Biochemist: The target is the sulfur carrier subunit of molybdopterin synthase from Planctomycetota, and the binder is an antibody Fv with a heavy chain (HC) and a light chain (LC).

Target sequence: MKTAVKLFALARQLAGQDEIQVDLPPGATVAQLRSAVSEQYPALAELASRSLFAVDANYATDQTPVPPSAVLACIPPVSGG

Starting design: VH: EVQLVESGGGLVQPGGSLRLSCAASGFSISDAAIHWVRQAPGKGLEWVGLIIPDYGTQIYDPKFQDRATISADNSKNTAYLQMNSLRAEDTAVYYCARNQIFRLAYWGQGTLVTVSS VL: DIQMTQSPSSLSASVGDRVTITCRASRDIYKYLNWYQQKPGKAPKVLIYYADNLEEGVPSRFSGSGSGTDYTLTISSLQPEDFATYYCLQYYTNLRTFGQGTKVEIK

Backbone model:
Amino acid sequence: MKTAVKLFALARQLAGQDEIQVDLPPGATVAQLRSAVSEQYPALAELASRSLFAVDANYATDQTPVPPSAVLACIPPVSGG
Amino acid sequence: EVQLVESGGGLVQPGGSLRLSCAASGFSISDAAIHWVRQAPGKGLEWVGLIIPDYGTQIYDPKFQDRATISADNSKNTAYLQMNSLRAEDTAVYYCARNQIFRLAYWGQGTLVTVSS
Amino acid sequence: DIQMTQSPSSLSASVGDRVTITCRASRDIYKYLNWYQQKPGKAPKVLIYYADNLEEGVPSRFSGSGSGTDYTLTISSLQPEDFATYYCLQYYTNLRTFGQGTKVEIK
């Protein structure tokens, strides 16, 4: 299942595009989304490990399920740490 | 405290247009998902669409996409629903709602639009 | 396109009764279903999200269950404030679909 992920800040710069498409199984969690971004877009792998993901404009935990209807975003940390 | 207040309802003639406002307080609409839902008198709920202003994203139910526009003005912290070519079946209470993970958790009180000659 | 069918369309019950309301989807929606309560003249209020998670502030007499195509809202002991119309909502697809509603009335 192809799922769109909006990219911001450094993630957009590293990917060279505003949005990526990732393959996710039904019932995938944000943890699986993070892994899919890292595996399918290697240029984003290290950044994805440190980024927050949002589900319908709400920050989510790794345990949060991802509905196919969700508008997803990868939001890198703004203050390095 | 999160609040949403719809306004702009009233009597509209068939073929006319409506422009409804959803004024938000207690949060910024720029990084929120705002939905529009309507309910005809004595009928069930009907989803119209959503906007996420910071994402540049609008999604519509296809039955409305030809004549509905959802927009936002971040400086006024307000979302809008514009609908054209109104018919009697567009008579409804129109709600805006803020999405949280999976659910529409905060709703306005609604504004009534009546389409009648 | 996913059709949502609620059963029953209405019911009459007494305070203290156990009430069950069902939603059936035309295909698997993978628990992407919410339950909303609406009282006359008021906006809807979410009770249950993701099939079986209770929203903060909602009394524990409300519960949700189900998977696949069949989902149930249960009120274990009906209270006077629970007389309302209840809606399910699927959000598995971008075309969010409400059920037609179930009106719970005083017997």

How does the antibody sit?

Structural biologist: Every structure and outcome here is a computed prediction, not an assay result. Numbering is sequential along each chain, and residues without HC or LC belong to the target.

In CDR-H2, HC I52, HC Y55 and HC T57 surround V71, with HC Y55 also covering F8, A57 and A73. In CDR-H3, HC N99 makes a backbone hydrogen bond with N58, HC I101 rests on V55, N58, A60 and T64, and HC F102 lies along T64, P65 and P67. LC Y32, LC Y50, LC Y91 and LC Y92 line the proline-rich loop from P65 to S69, while LC Y30 meets P26.

Biochemist: What happens with HC I52Q and LC N94R together?

Structural biologist: That mutant is a large predicted loss. HC I52 originally sits against D56, A57 and V71, and LC N94 against S69; after the swaps there is no reliable pose. A polar glutamine may suit the nonpolar A57 and V71 poorly, or arginine may crowd S69, but the effects can't be separated.

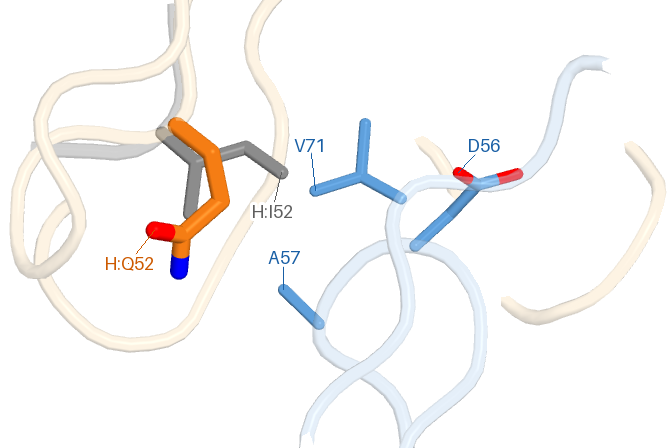
HC I52Q is overlaid on the earlier pose beside D56, A57 and V71, with the old side chain gray, the new one orange and target residues blue. Throughout, dashed lines are the polar contacts of just the one model drawn; some don't hold up in repeat predictions, and the text doesn't count them.

Biochemist: And HC T57N, in CDR-H2?

Structural biologist: It brings a large predicted loss against the starting design. Threonine leans on V71, whereas the asparagine mutant can't be placed with confidence. Threonine's branched shape and methyl group probably fit a valine better than a polar amide does.

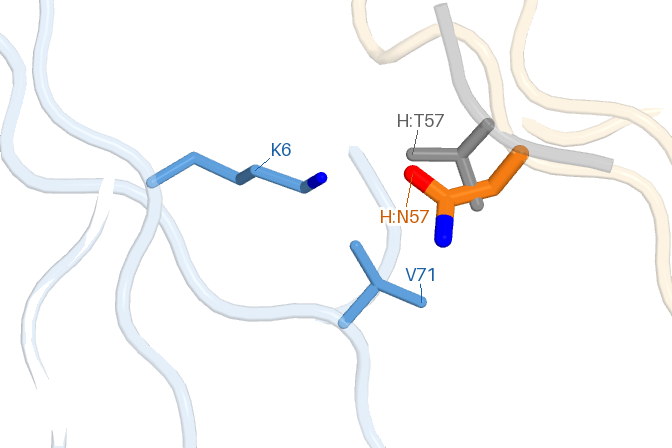
HC T57N is shown with the target's K6 and V71.

Biochemist: What about HC D31A with HC P53L?

Structural biologist: The pair gives a predicted gain and becomes the best design so far. The contacts don't explain it: HC 31, in CDR-H1, only grazes A57 before and after, and HC 53, in CDR-H2, never holds a steady contact. Removing a charge or changing loop flexibility might help, but neither swap can be credited alone.

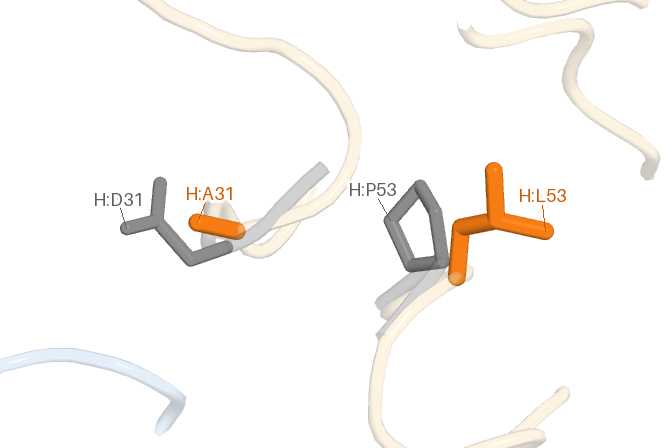
HC D31A and HC P53L are shown, with no target residue near enough to draw.

Biochemist: On that background, how does HC I101L fare in CDR-H3?

Structural biologist: It is a predicted loss, so isoleucine stays. In this design HC I101 contacts V55 and N58; leucine keeps both and also reaches T64, so lost contact isn't the explanation. The two are isomers, which suggests that the position of the branch matters.

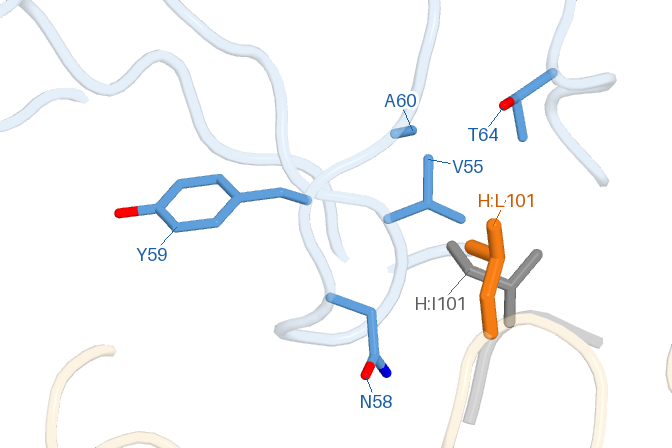
HC I101L is drawn among V55, N58, Y59, A60 and T64.

Biochemist: And HC I101E at the same position?

Structural biologist: The predicted loss is large. Where isoleucine nestles against V55 and N58, glutamate leaves no dependable pose. Pressing a charge onto a valine would mean shedding its water with little in return, a likely reason it does worse than leucine.

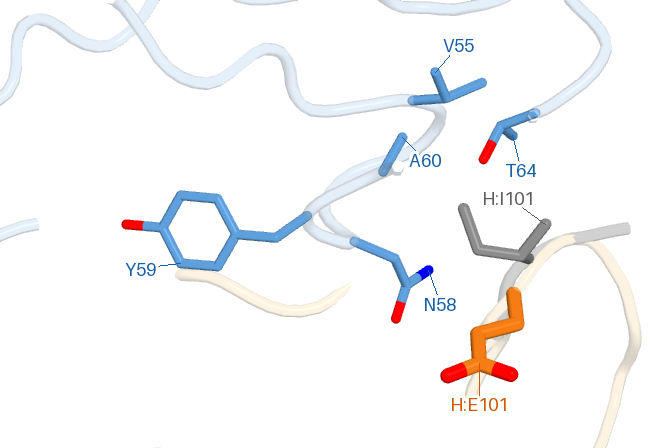
HC I101E is drawn among V55, N58, Y59, A60 and T64.

Biochemist: What comes of HC F102Q with LC Y92W?

Structural biologist: A large predicted loss follows. HC F102 had covered T64 and P65, while LC Y92, in CDR-L3, lay on P68 and paired its backbone with that of S69. The mutant's placement is uncertain. Glutamine removes a ring that suits proline, and tryptophan may be too bulky; either could be responsible.

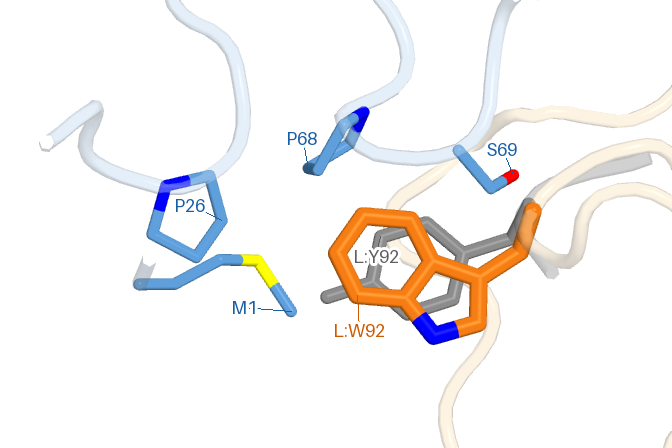
LC Y92W appears with M1, P26, P68 and S69.

Biochemist: How about LC Y92G alone?

Structural biologist: This is a predicted gain, and the best design so far now carries it. Glycine hardly reaches P68, and the backbone hydrogen bond with S69 passes to LC T93. HC A33 and HC N99 come into contact with D56, while HC F102 leaves T64. Removing the ring probably lets the interface settle differently, outweighing the lost packing.

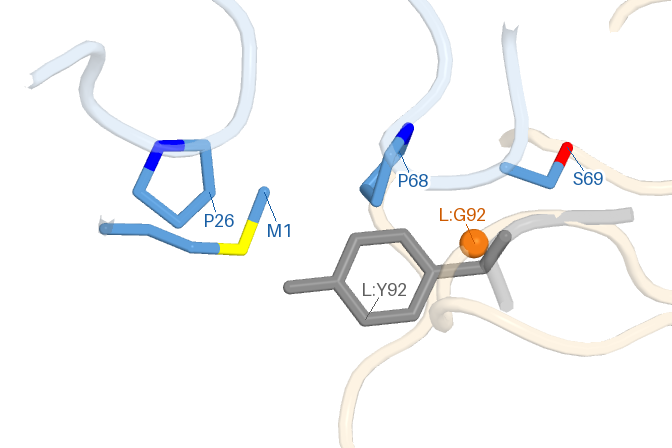
LC Y92G appears with M1, P26, P68 and S69.

Biochemist: What do HC Y55D and HC N99D do together?

Structural biologist: They produce a large predicted loss. HC Y55 had spread across K6, F8, A57, V71 and A73, and HC N99 had touched D56 while bonding to N58. No convincing pose remains. Aspartate can't cover that mostly nonpolar patch, and another beside D56 may be repelled, though their shares of the loss are unknown.

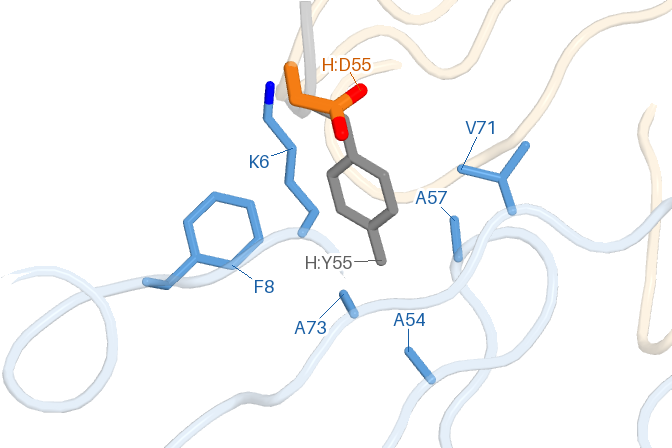
HC Y55D is overlaid on the earlier pose with K6, F8, A54, A57, V71 and A73.

Biochemist: And HC L50H, in CDR-H2?

Structural biologist: The prediction is a large loss. Leucine only brushes V71, yet with histidine the complex has no trustworthy pose. So light a contact explains little; perhaps a rigid, polar ring fits badly here or disturbs neighboring antibody side chains.

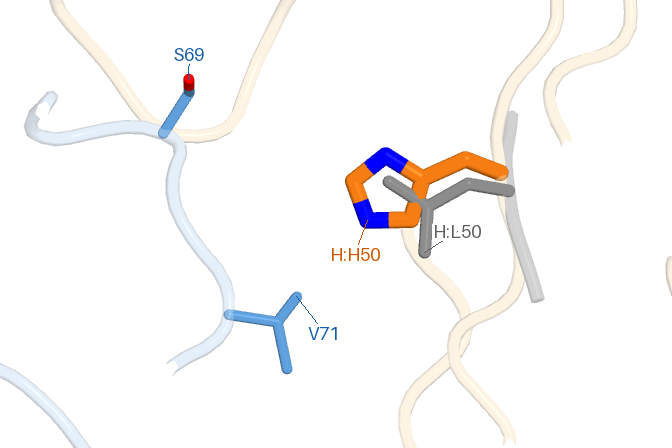
HC L50H is overlaid on the earlier pose near S69 and V71.

Biochemist: What about HC I101M with LC Y91N?

Structural biologist: Together they give a large predicted loss. HC I101 by now spans V55, N58, A60 and T64, and LC Y91, in CDR-L3, rests on P67 with a backbone hydrogen bond to S69. The mutant has no well-defined pose. Methionine lacks isoleucine's branch and asparagine lacks tyrosine's ring, so either might loosen the fit.

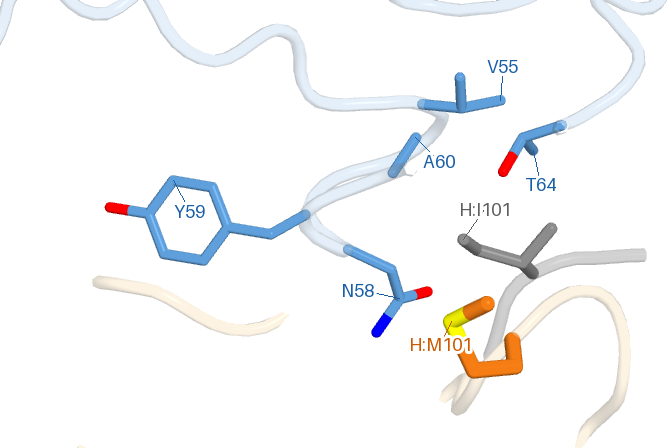
HC I101M is shown with V55, N58, Y59, A60 and T64.

Biochemist: How does LC Y30K do, in CDR-L1?

Structural biologist: It comes out as a large predicted loss. Tyrosine lies against P26, which lysine scarcely touches. A flat aromatic face is a good partner for a proline ring, and a flexible, charged chain probably can't replace it.

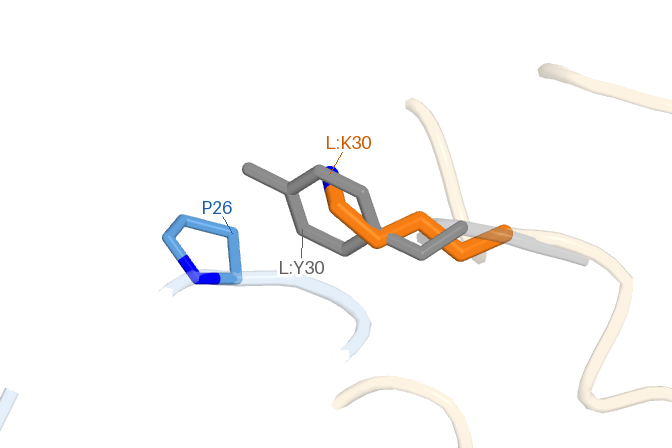
LC Y30K is shown beside P26.

Biochemist: And HC N99K, in CDR-H3?

Structural biologist: That yields a predicted gain and is kept in the best design so far. Like asparagine, lysine touches D56 and makes the backbone hydrogen bond with N58, but it also forms a salt bridge with D56. Meanwhile, LC R96 gives up its own salt bridge to D56, and HC I52 loses contact with that residue. Lysine seems to be the better-placed partner for the charge.

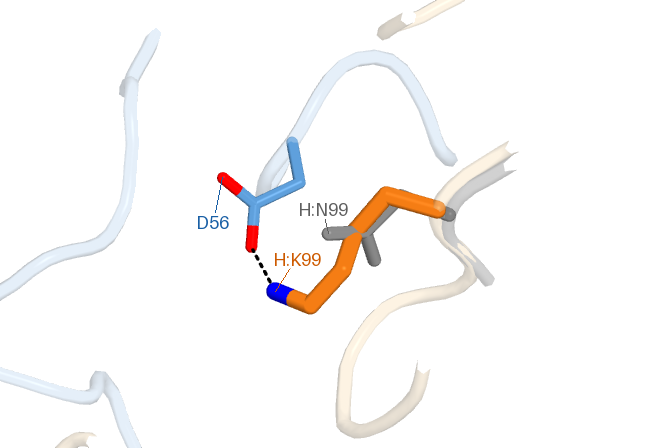
HC N99K is shown beside D56.

Biochemist: What is the effect of LC Y32V, in CDR-L1?

Structural biologist: Here the predicted loss is large. Tyrosine runs along P65, V66, P67 and P68 and hydrogen-bonds to the V66 backbone; valine retains only P67. LC T93 picks up a backbone hydrogen bond to S69, which apparently doesn't compensate. The position seems to need tyrosine's reach, and perhaps its hydroxyl.

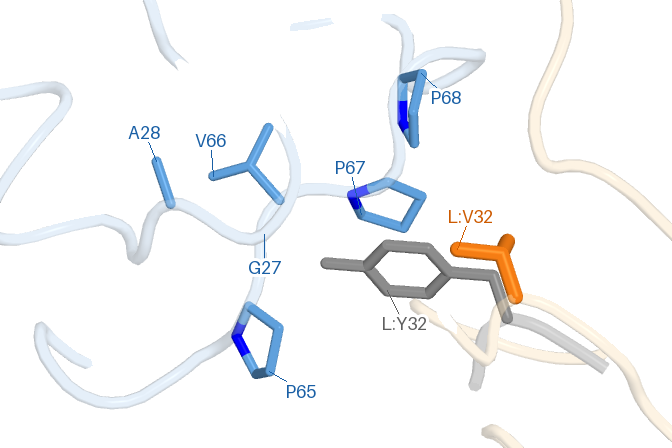
LC Y32V is drawn with G27, A28, P65, V66, P67 and P68.

Biochemist: And HC I59L, in CDR-H2?

Structural biologist: The prediction is essentially unchanged, and isoleucine stays. Both side chains merely skim V71. Unlike HC 101, this position is at the fringe of the interface, where branching presumably matters little.

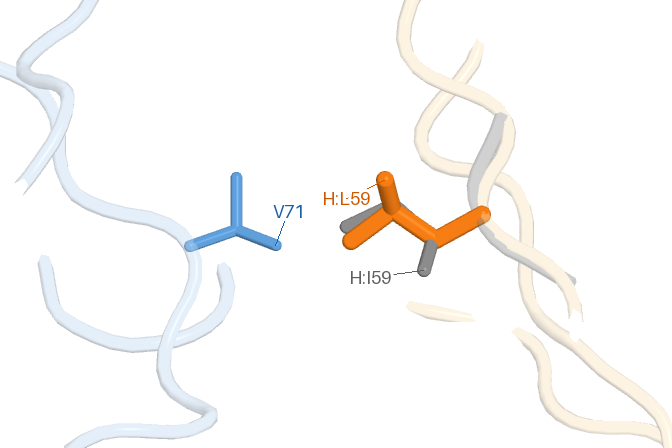
HC I59L is drawn near V71.

Biochemist: How does LC Y91R fare?

Structural biologist: It registers a large predicted loss. Arginine keeps the backbone hydrogen bond to S69, adds further hydrogen bonding there and forms a salt bridge with D56, but it gives up tyrosine's packing on P67. With HC K99 already serving D56, extra charge may be worth less than the ring. The earlier mutant containing LC Y91N also lacked that ring.

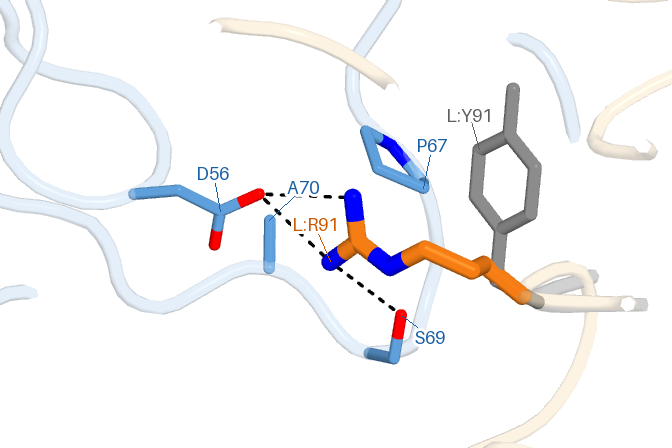
LC Y91R is drawn with D56, P67, S69 and A70.

Biochemist: Which design is best overall?

Structural biologist: The one carrying HC D31A, HC P53L, HC N99K and LC Y92G. It is a large predicted gain over the start, with a confidently modelled interface.

Final design: VH: EVQLVESGGGLVQPGGSLRLSCAASGFSISAAAIHWVRQAPGKGLEWVGLIILDYGTQIYDPKFQDRATISADNSKNTAYLQMNSLRAEDTAVYYCARKQIFRLAYWGQGTLVTVSS VL: DIQMTQSPSSLSASVGDRVTITCRASRDIYKYLNWYQQKPGKAPKVLIYYADNLEEGVPSRFSGSGSGTDYTLTISSLQPEDFATYYCLQYGTNLRTFGQGTKVEIK

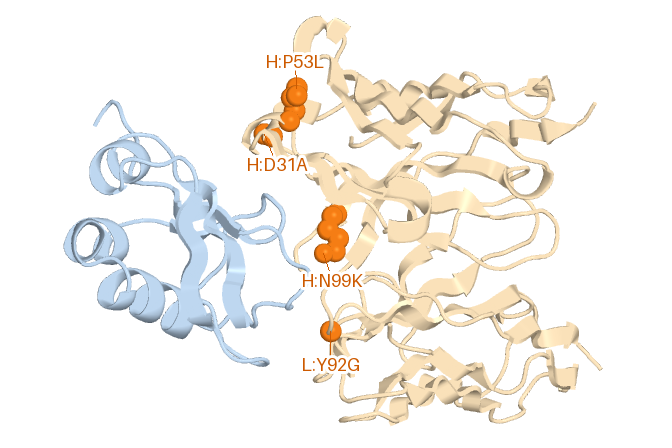
The final complex shows the target in pale blue, the binder in pale orange and side chains that differ from the start as orange spheres.

Biochemist: So what does this target want from a binder?

Structural biologist: The predictions favor aromatic rings against its prolines: LC Y30 on P26, LC Y32 along P65 to P68, and LC Y91 on P67. HC F102 and LC Y50 also meet P65, though neither is changed on its own. At LC 92, glycine is favored over tyrosine, with LC T93 pairing with the S69 backbone.

Around V71, they favor mostly nonpolar surfaces from HC L50 and HC T57. HC I52 and HC Y55 cover the same patch, but the evidence for them comes from paired swaps. Beside V55 and N58, HC 101 does best as isoleucine, while D56 is well matched by lysine at HC 99.

The predictions argue against putting polar or charged groups on the nonpolar patches, shrinking LC Y32, or trading the ring on P67 for another salt bridge.